One arginine gives this site its character. It sits in a loop of the target, between a valine and a lysine, and offers a binder both a long side chain to cover and a positive charge to pair with. The target is a SET domain-containing protein from Pseudomonadota; many SET domains are lysine methyltransferases. The binder is a minibinder of 63 residues. All structures and outcomes described here were computed by models, and none was measured in an experiment.

Target sequence: MPAIASRKSYRVGRSKTGLGLFATMPIKKGTRIIRYFGPILDCRIPEHDEIENKYLFELNGRWTIDGSVRKNLARYINHSCRPNAESDVRPRERKVFIRAIKNIEPGDEINYDYGSDYFKAYLKPIGCKCPSCENKRKKQRAEARAERAKVKARAERKAQKAGAKSLKKSTKKKKLNGHAVAKKSRARA

Starting binder sequence: QREFESESDRNFYYELRSAIKELIEEEGGSVSKEAIADHYGYNSEEDDESEPSLLQEFVEEIA

That arginine is R70 of the target, flanked by V69 and K71. The rest of the site is a strand running from Y10 to R14, the nearby L19, and L73 and Y76 on a helix. Much of it is basic, with small greasy patches at V12, L19 and L73. In the starting model, helix 1 of the binder set F12 against target G13, R14 and L19, paired D9 with R14, and paired E22 with R70. Helix 2 and the loop after it brought H39, Y40, G41 and Y42 to K8, R11 and V12, and E46 formed a salt bridge with R7.

The first step was a single substitution, L23Y, on helix 1. L23 made only light contact with target R70 and K71. The change is predicted to be strongly beneficial, and Y23 was carried forward. The tyrosine lay firmly against both residues, while neighboring E27 lost its packing and salt bridge with K71. Probably the larger aromatic ring covered the two long basic side chains better than leucine could.

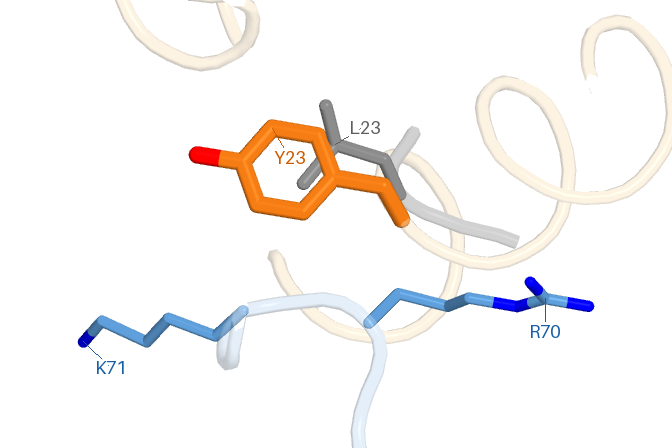
Close-up of L23Y, with the old side chain in gray, the new one in orange and target residues R70 and K71 in blue. The close-ups each come from a single predicted structure, whose polar contacts are dashed; the text follows the consensus of the predictions, so the two can differ.

Next came L16I/Y40Q/Y42H/E46S. L16 lightly met target L19; Y40 packed against V12 and shared a backbone-to-backbone hydrogen bond with it; Y42 covered R11 and bonded to the backbone of V12; E46 paired with R7. Together these substitutions are predicted to be strongly deleterious, so the best design so far stayed in place. The model could not place the variant reliably, which leaves no new contacts to read. Losing the negative charge opposite R7 is one likely cost, but the four effects cannot be separated.

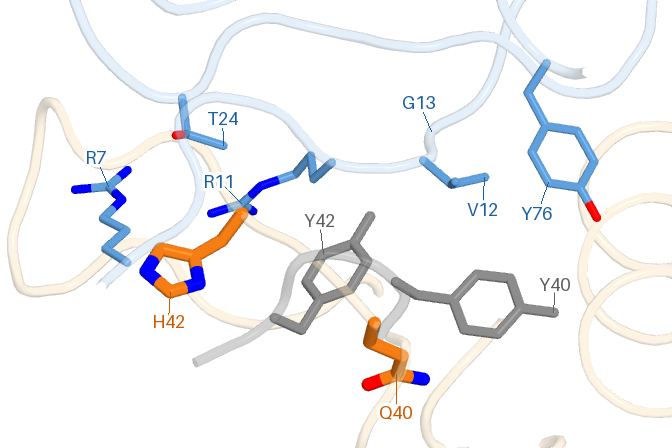
Close-up of Y42H and Y40Q, the variant laid onto the earlier design's pose, near target R7, R11 and V12.

The following step, D9Y/E15Y/L16Y/E22D, stayed on helix 1. D9 held a salt bridge with target R14, E15 and L16 met L19, and E22 both packed against R70 and paired with it. A strongly deleterious effect is predicted, and nothing was kept. No trustworthy placement emerged for the new side chains. D9Y removed a negative charge facing an arginine, which may have contributed, though the set does not isolate it.

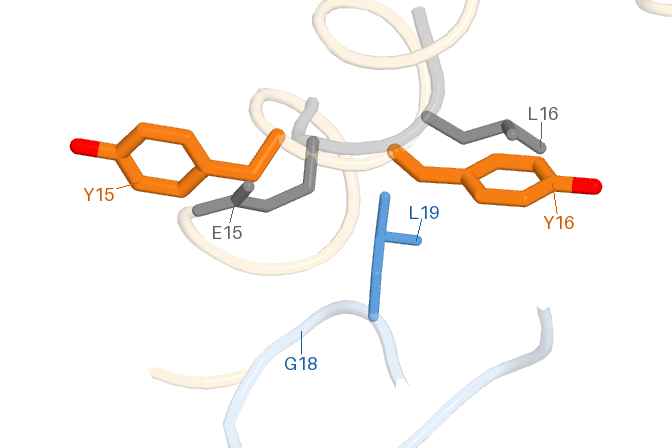
Close-up of E15Y and L16Y, the variant laid onto the earlier design's pose, near target G18 and L19.

F12Y/E15A/Y40N then touched both helices. F12 rested on target G13, R14 and L19, E15 on L19, and Y40 on V12, with its backbone hydrogen bond there. The trio is predicted to be strongly deleterious, and the earlier design was retained. Its interface could not be modelled with confidence. Y40N exchanged a large aromatic for a small polar side chain beside a valine, a plausible part of the loss.

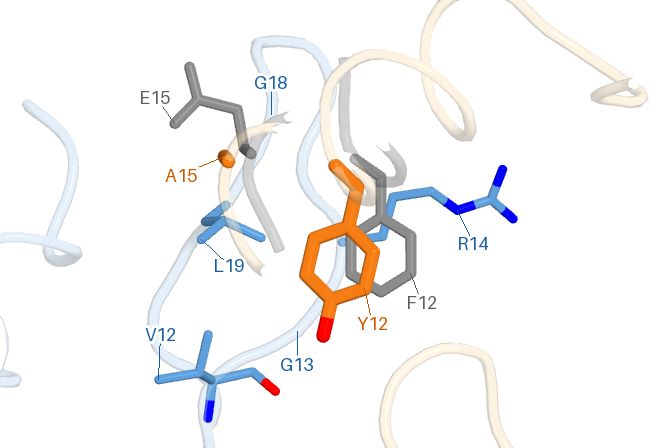
Close-up of F12Y and E15A, the variant laid onto the earlier design's pose, near target G13, R14 and L19.

The next combination was D9S/F12Y/L16M/E22R, all on helix 1. The old residues supplied the salt bridge to target R14, the packing on G13, R14 and L19, a light touch on L19, and the salt bridge to R70. Again the prediction was strongly deleterious, and the best design so far did not change. The bound arrangement was too uncertain to interpret. E22R would have set a positive charge toward R70, so repulsion is a reasonable suspect, without being proven the cause.

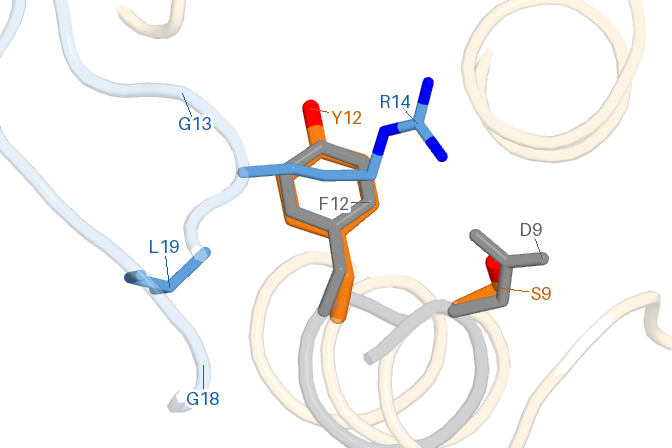
Close-up of F12Y and D9S near target G13, R14 and L19.

S8E was tested alone, near the start of helix 1, where S8 lightly met target R14, S15 and K16. This substitution is predicted to be neutral, and it was not carried forward. E8 kept slight contact with R14 and K16, but F12 no longer packed against G13. A negative charge suits these two basic residues in principle; contact this light may explain why it changed little.

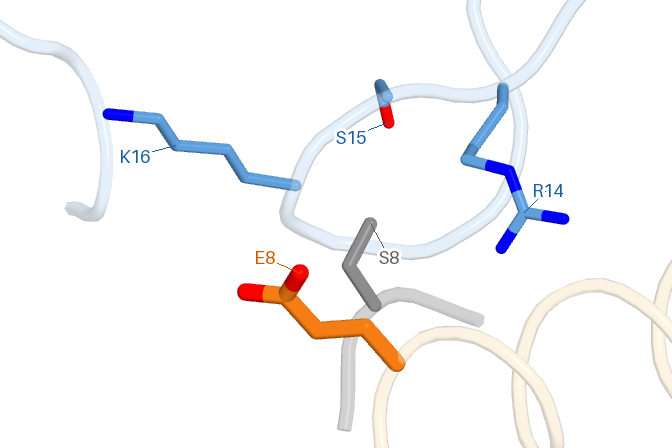
Close-up of S8E near target R14, S15 and K16.

The step after that was E27R/D38E/H39Y/E46G. E27, on helix 1, only grazed target K71. On helix 2, the backbones of D38 and H39 bonded to K8, and H39 also bonded to the backbone of R70 and packed against K71 and L73. E46, in the loop, paired with R7. The group is predicted to be strongly deleterious and was dropped. No dependable pose was available for comparison. Two of the changes removed negative charge near basic target residues, which probably did not help.

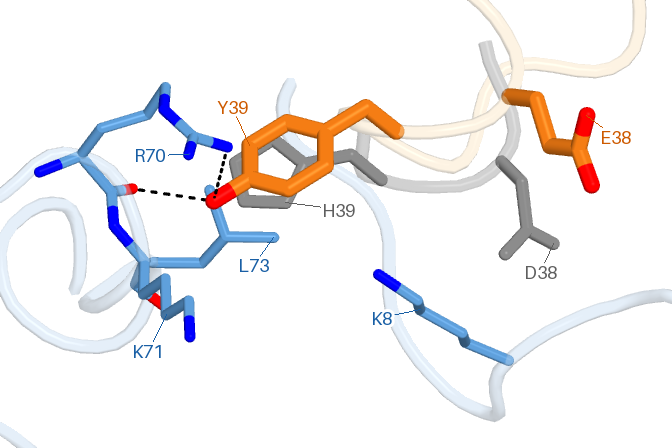
Close-up of H39Y and D38E near target K8, R70, K71 and L73.

D9T/A19V/Y40F/E46D followed. D9 and E46 were the salt-bridge partners of target R14 and R7, A19 packed against R70 from helix 1, and Y40 covered V12. Taken together, the changes are predicted to be strongly deleterious, so all four positions kept their earlier residues. The modelled complex was again unreliable. D9T gave up the charge opposite R14, a likely contributor; whether Y40F did harm by itself remains open.

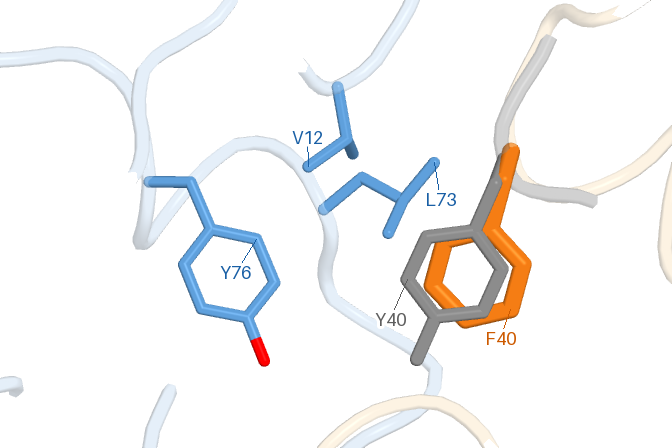
Close-up of Y40F near target V12, L73 and Y76.

I24V trimmed a helix 1 side chain that had no lasting contact with the target. The effect is predicted to be neutral, and I24 stayed. V24 made no lasting contact either, though D47, in the loop after helix 2, lost a salt bridge with target R11. A small change between two greasy side chains away from the interface would be expected to matter little.

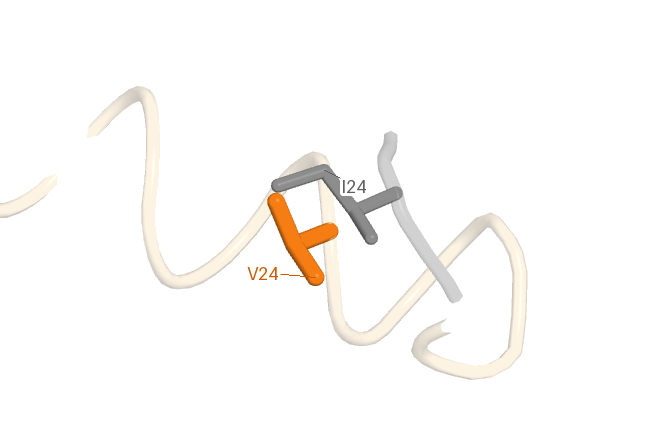
Close-up of I24V, with no target residue close enough to be drawn.

Y23F/E26V/Y40K returned to the contacts around R70. Y23 lay on target R70 and K71, E26 packed against V69 and R70 and bonded to the backbone of R70 and K71, and Y40 held its place at V12. The result is predicted to be strongly deleterious, and the best design so far remained. The new side chains had no credible modelled positions. Valine cannot form the side-chain hydrogen bonds that E26 made, a probable loss among three simultaneous changes.

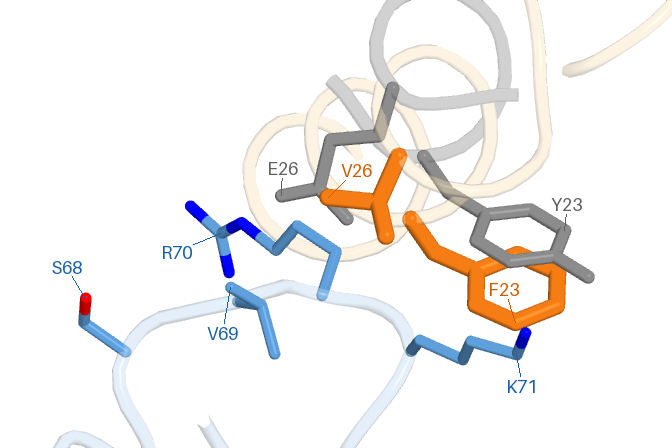
Close-up of Y23F and E26V, the variant laid onto the earlier design's pose, near target V69, R70 and K71.

S50D was a lone substitution on helix 3, at a position without lasting target contact. It is predicted to be neutral and was left out. D50 did not reach the target either, which fits the lack of effect.

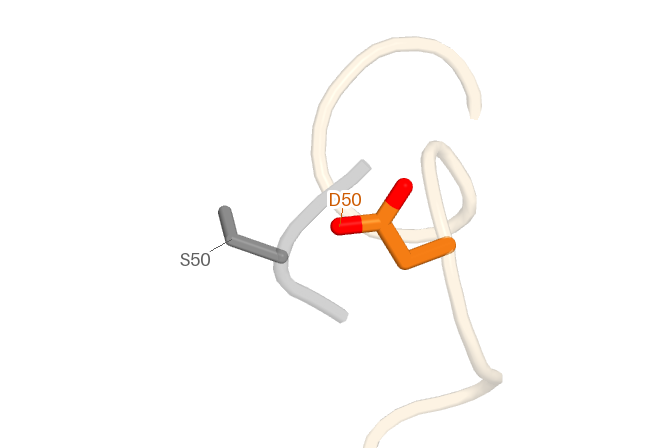
Close-up of S50D, the old binder laid onto the new pose, with no target residue close enough to be drawn.

The next step joined F12Y/S18D/I36L/D48E. F12 still packed against target G13, R14 and L19, and S18 brushed R70; I36, on helix 2, and D48, in the loop, touched nothing on the target. The set is predicted to be beneficial, and all four substitutions were carried forward. Y12 covered the same three residues as F12, and D18 lost its slight contact. Elsewhere, S8 gained a hydrogen bond to R14, L16 packed against L19, and E51 formed a salt bridge with R11. Those added contacts may account for the gain, but no single substitution can be credited.

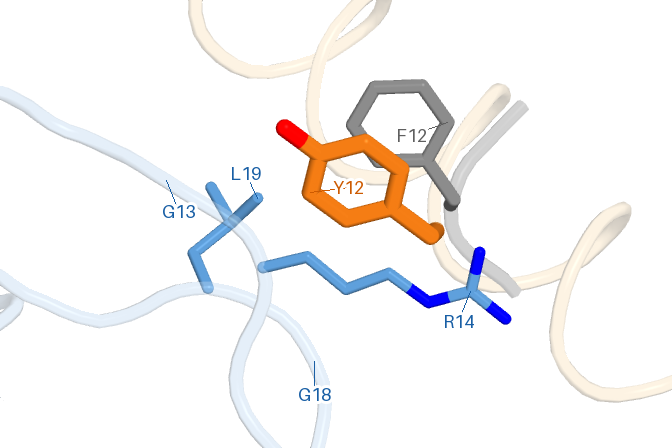
Close-up of F12Y, the old binder laid onto the new pose, near target G13, R14, G18 and L19.

Y23R then tested position 23 alone, where the tyrosine packed against target R70 and K71. The substitution is predicted to be strongly deleterious, and Y23 stayed. The model gave no secure placement for R23. Here the change is isolated, and the likeliest reason is charge: an arginine facing an arginine and a lysine invites repulsion.

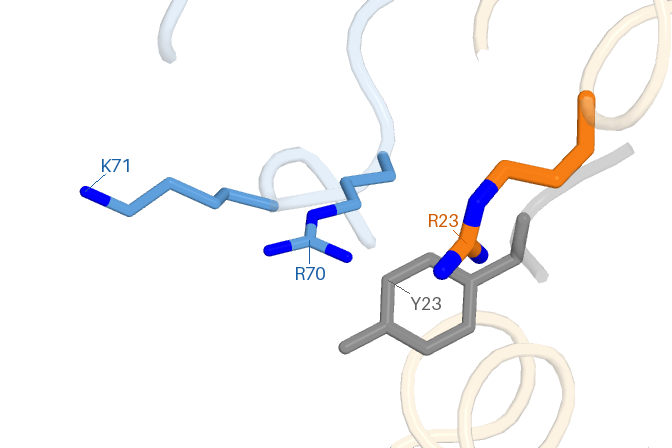
Close-up of Y23R near target R70 and K71.

Y12F/Y23F/H39Y came next. Y12 covered target G13, R14 and L19, Y23 covered R70 and K71, and H39 bonded through its backbone to K8 while packing against K71 and L73. Strongly deleterious is the prediction, and none was kept. This time the contacts were readable. F12 held its old partners and added G18, F23 kept R70 but lost K71, and Y39 kept the K8 bond, gained one to the backbone of R70, and packed against R70 and L73. S8, L16 and A19 lost their contacts with R14, L19 and R70. That loosening along helix 1 may explain the drop, though not which substitution caused it.

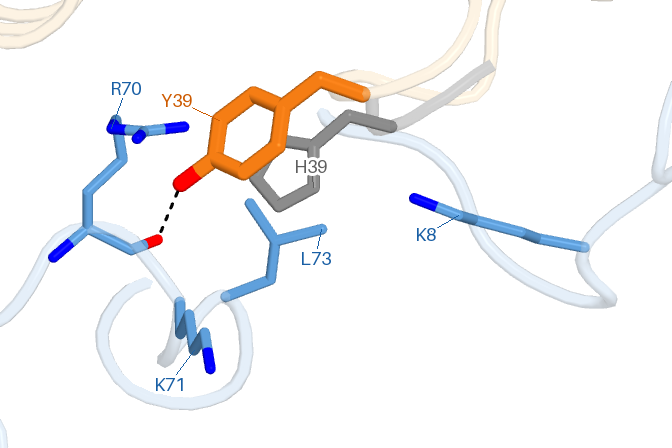
Close-up of H39Y near target K8, R70, K71 and L73.

S8E came back with company, as S8E/I20V/A63Q. S8 now had a hydrogen bond to target R14, while I20, on helix 1, and A63, at the C-terminal end, had no lasting contact. The trio is predicted to be beneficial, and it became part of the best design so far. E8 only skimmed R14 and K16, the backbone of G41 gained a hydrogen bond to R11, and E51 lost its salt bridge there. Since S8E alone had been neutral in an earlier background, these contacts do not settle where the gain came from.

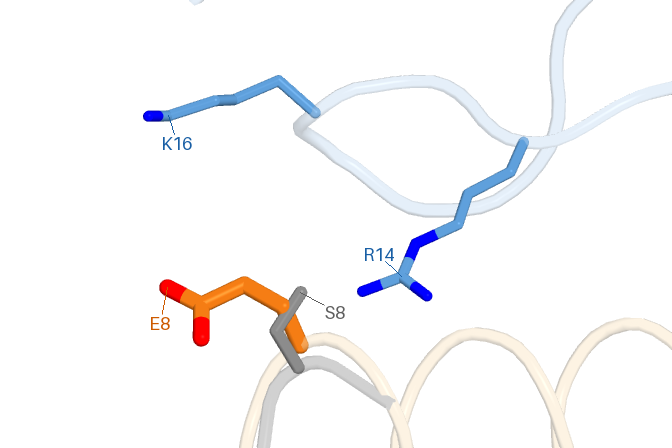
Close-up of S8E near target R14 and K16.

A37I/N43D/V59L changed helix 2, the loop after it and helix 3, at three positions without lasting target contact. The combination is predicted to be strongly deleterious and was not adopted. I37 grazed target R11, D43 grazed R14, and L59 touched nothing, while D38 and H39 lost their backbone hydrogen bonds to K8 and G41 lost its own to R11. The bulkier I37 may have disturbed helix 2, but this was not tested separately.

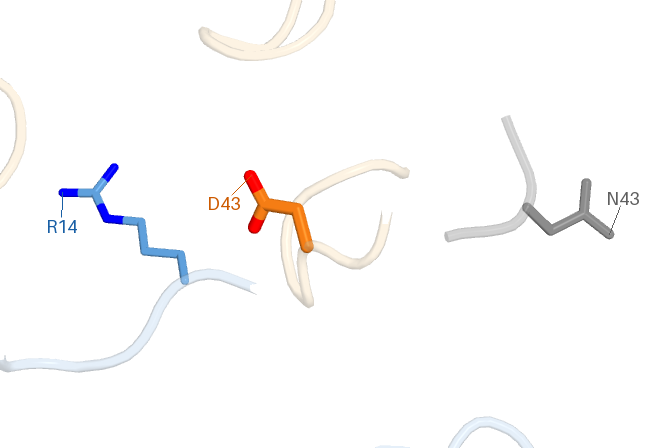
Close-up of N43D, the old binder laid onto the new pose, near target R14.

The last step was L16F/K33L/N43D/I62L. L16 packed against target L19; K33 on helix 2, N43 in the loop and I62 on helix 3 had no lasting contact. The set is predicted to be beneficial, and all four were carried forward. F16 stayed against L19, the other three remained clear of the target, and the salt bridge to R11 passed from D47 to E46. The larger aromatic at 16 may have covered L19 better, though its share of the gain is unknown.

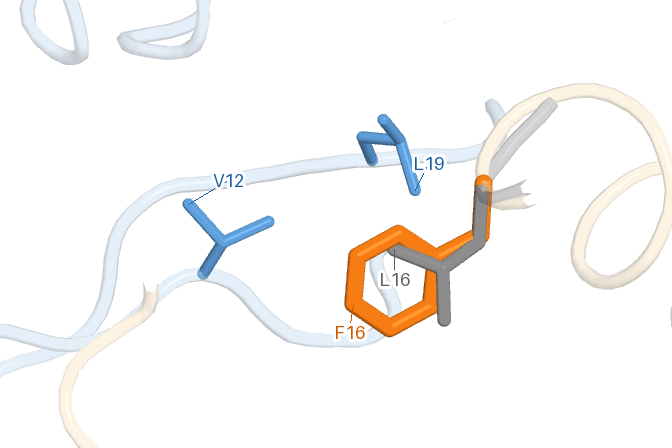
Close-up of L16F near target V12 and L19.

This last design was the best overall, with a large predicted improvement over the start and a confidently modelled interface.

Final binder sequence: QREFESEEDRNYYYEFRDAVKEYIEEEGGSVSLEALADHYGYDSEEDEESEPSLLQEFVEELQ

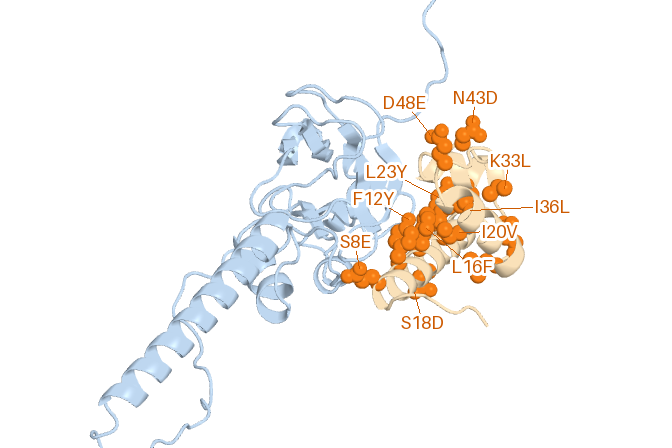
The whole final complex, target in pale blue and binder in pale orange, with side chains that differ from the start shown as orange spheres.

What the predictions favor is an acidic binder with a few well-placed aromatics. Position 23 is the clearest case: a tyrosine over R70 and K71 was favored over leucine and arginine, each in a single-substitution test. Phenylalanine there appeared only in losing combinations, so it is doubtful rather than excluded. Position 12 needs an aromatic over G13, R14 and L19, and either phenylalanine or tyrosine could serve. Position 16 calls for a greasy side chain against L19; phenylalanine sat in a favored set, while isoleucine, methionine and tyrosine appeared only in unfavorable ones.

Acids are worth keeping at 9 for R14, at 22 and 26 for R70, and at 46 for the basic strand end, where E46 paired first with R7 and finally with R11. E15 also bonded to the backbone of L19 in the final model. Every set that altered one of these acids fared badly, but always alongside other changes. Glutamate at 8 is compatible with the best design, with no proven benefit of its own.

On helix 2 and its loop, H39, Y40, G41 and Y42 are best left alone. Their backbones and side chains together hold K8, R11, V12, K71 and L73, and all four replacements tried at Y40 came in losing sets. The main things to avoid are positive charge facing R70 and K71, loss of the acids that answer the target's arginines, and added bulk at 37, where the warning is weaker because that change was never isolated. Away from the interface, I24V and S50D were neutral, so such positions offer more freedom but little expected gain by themselves.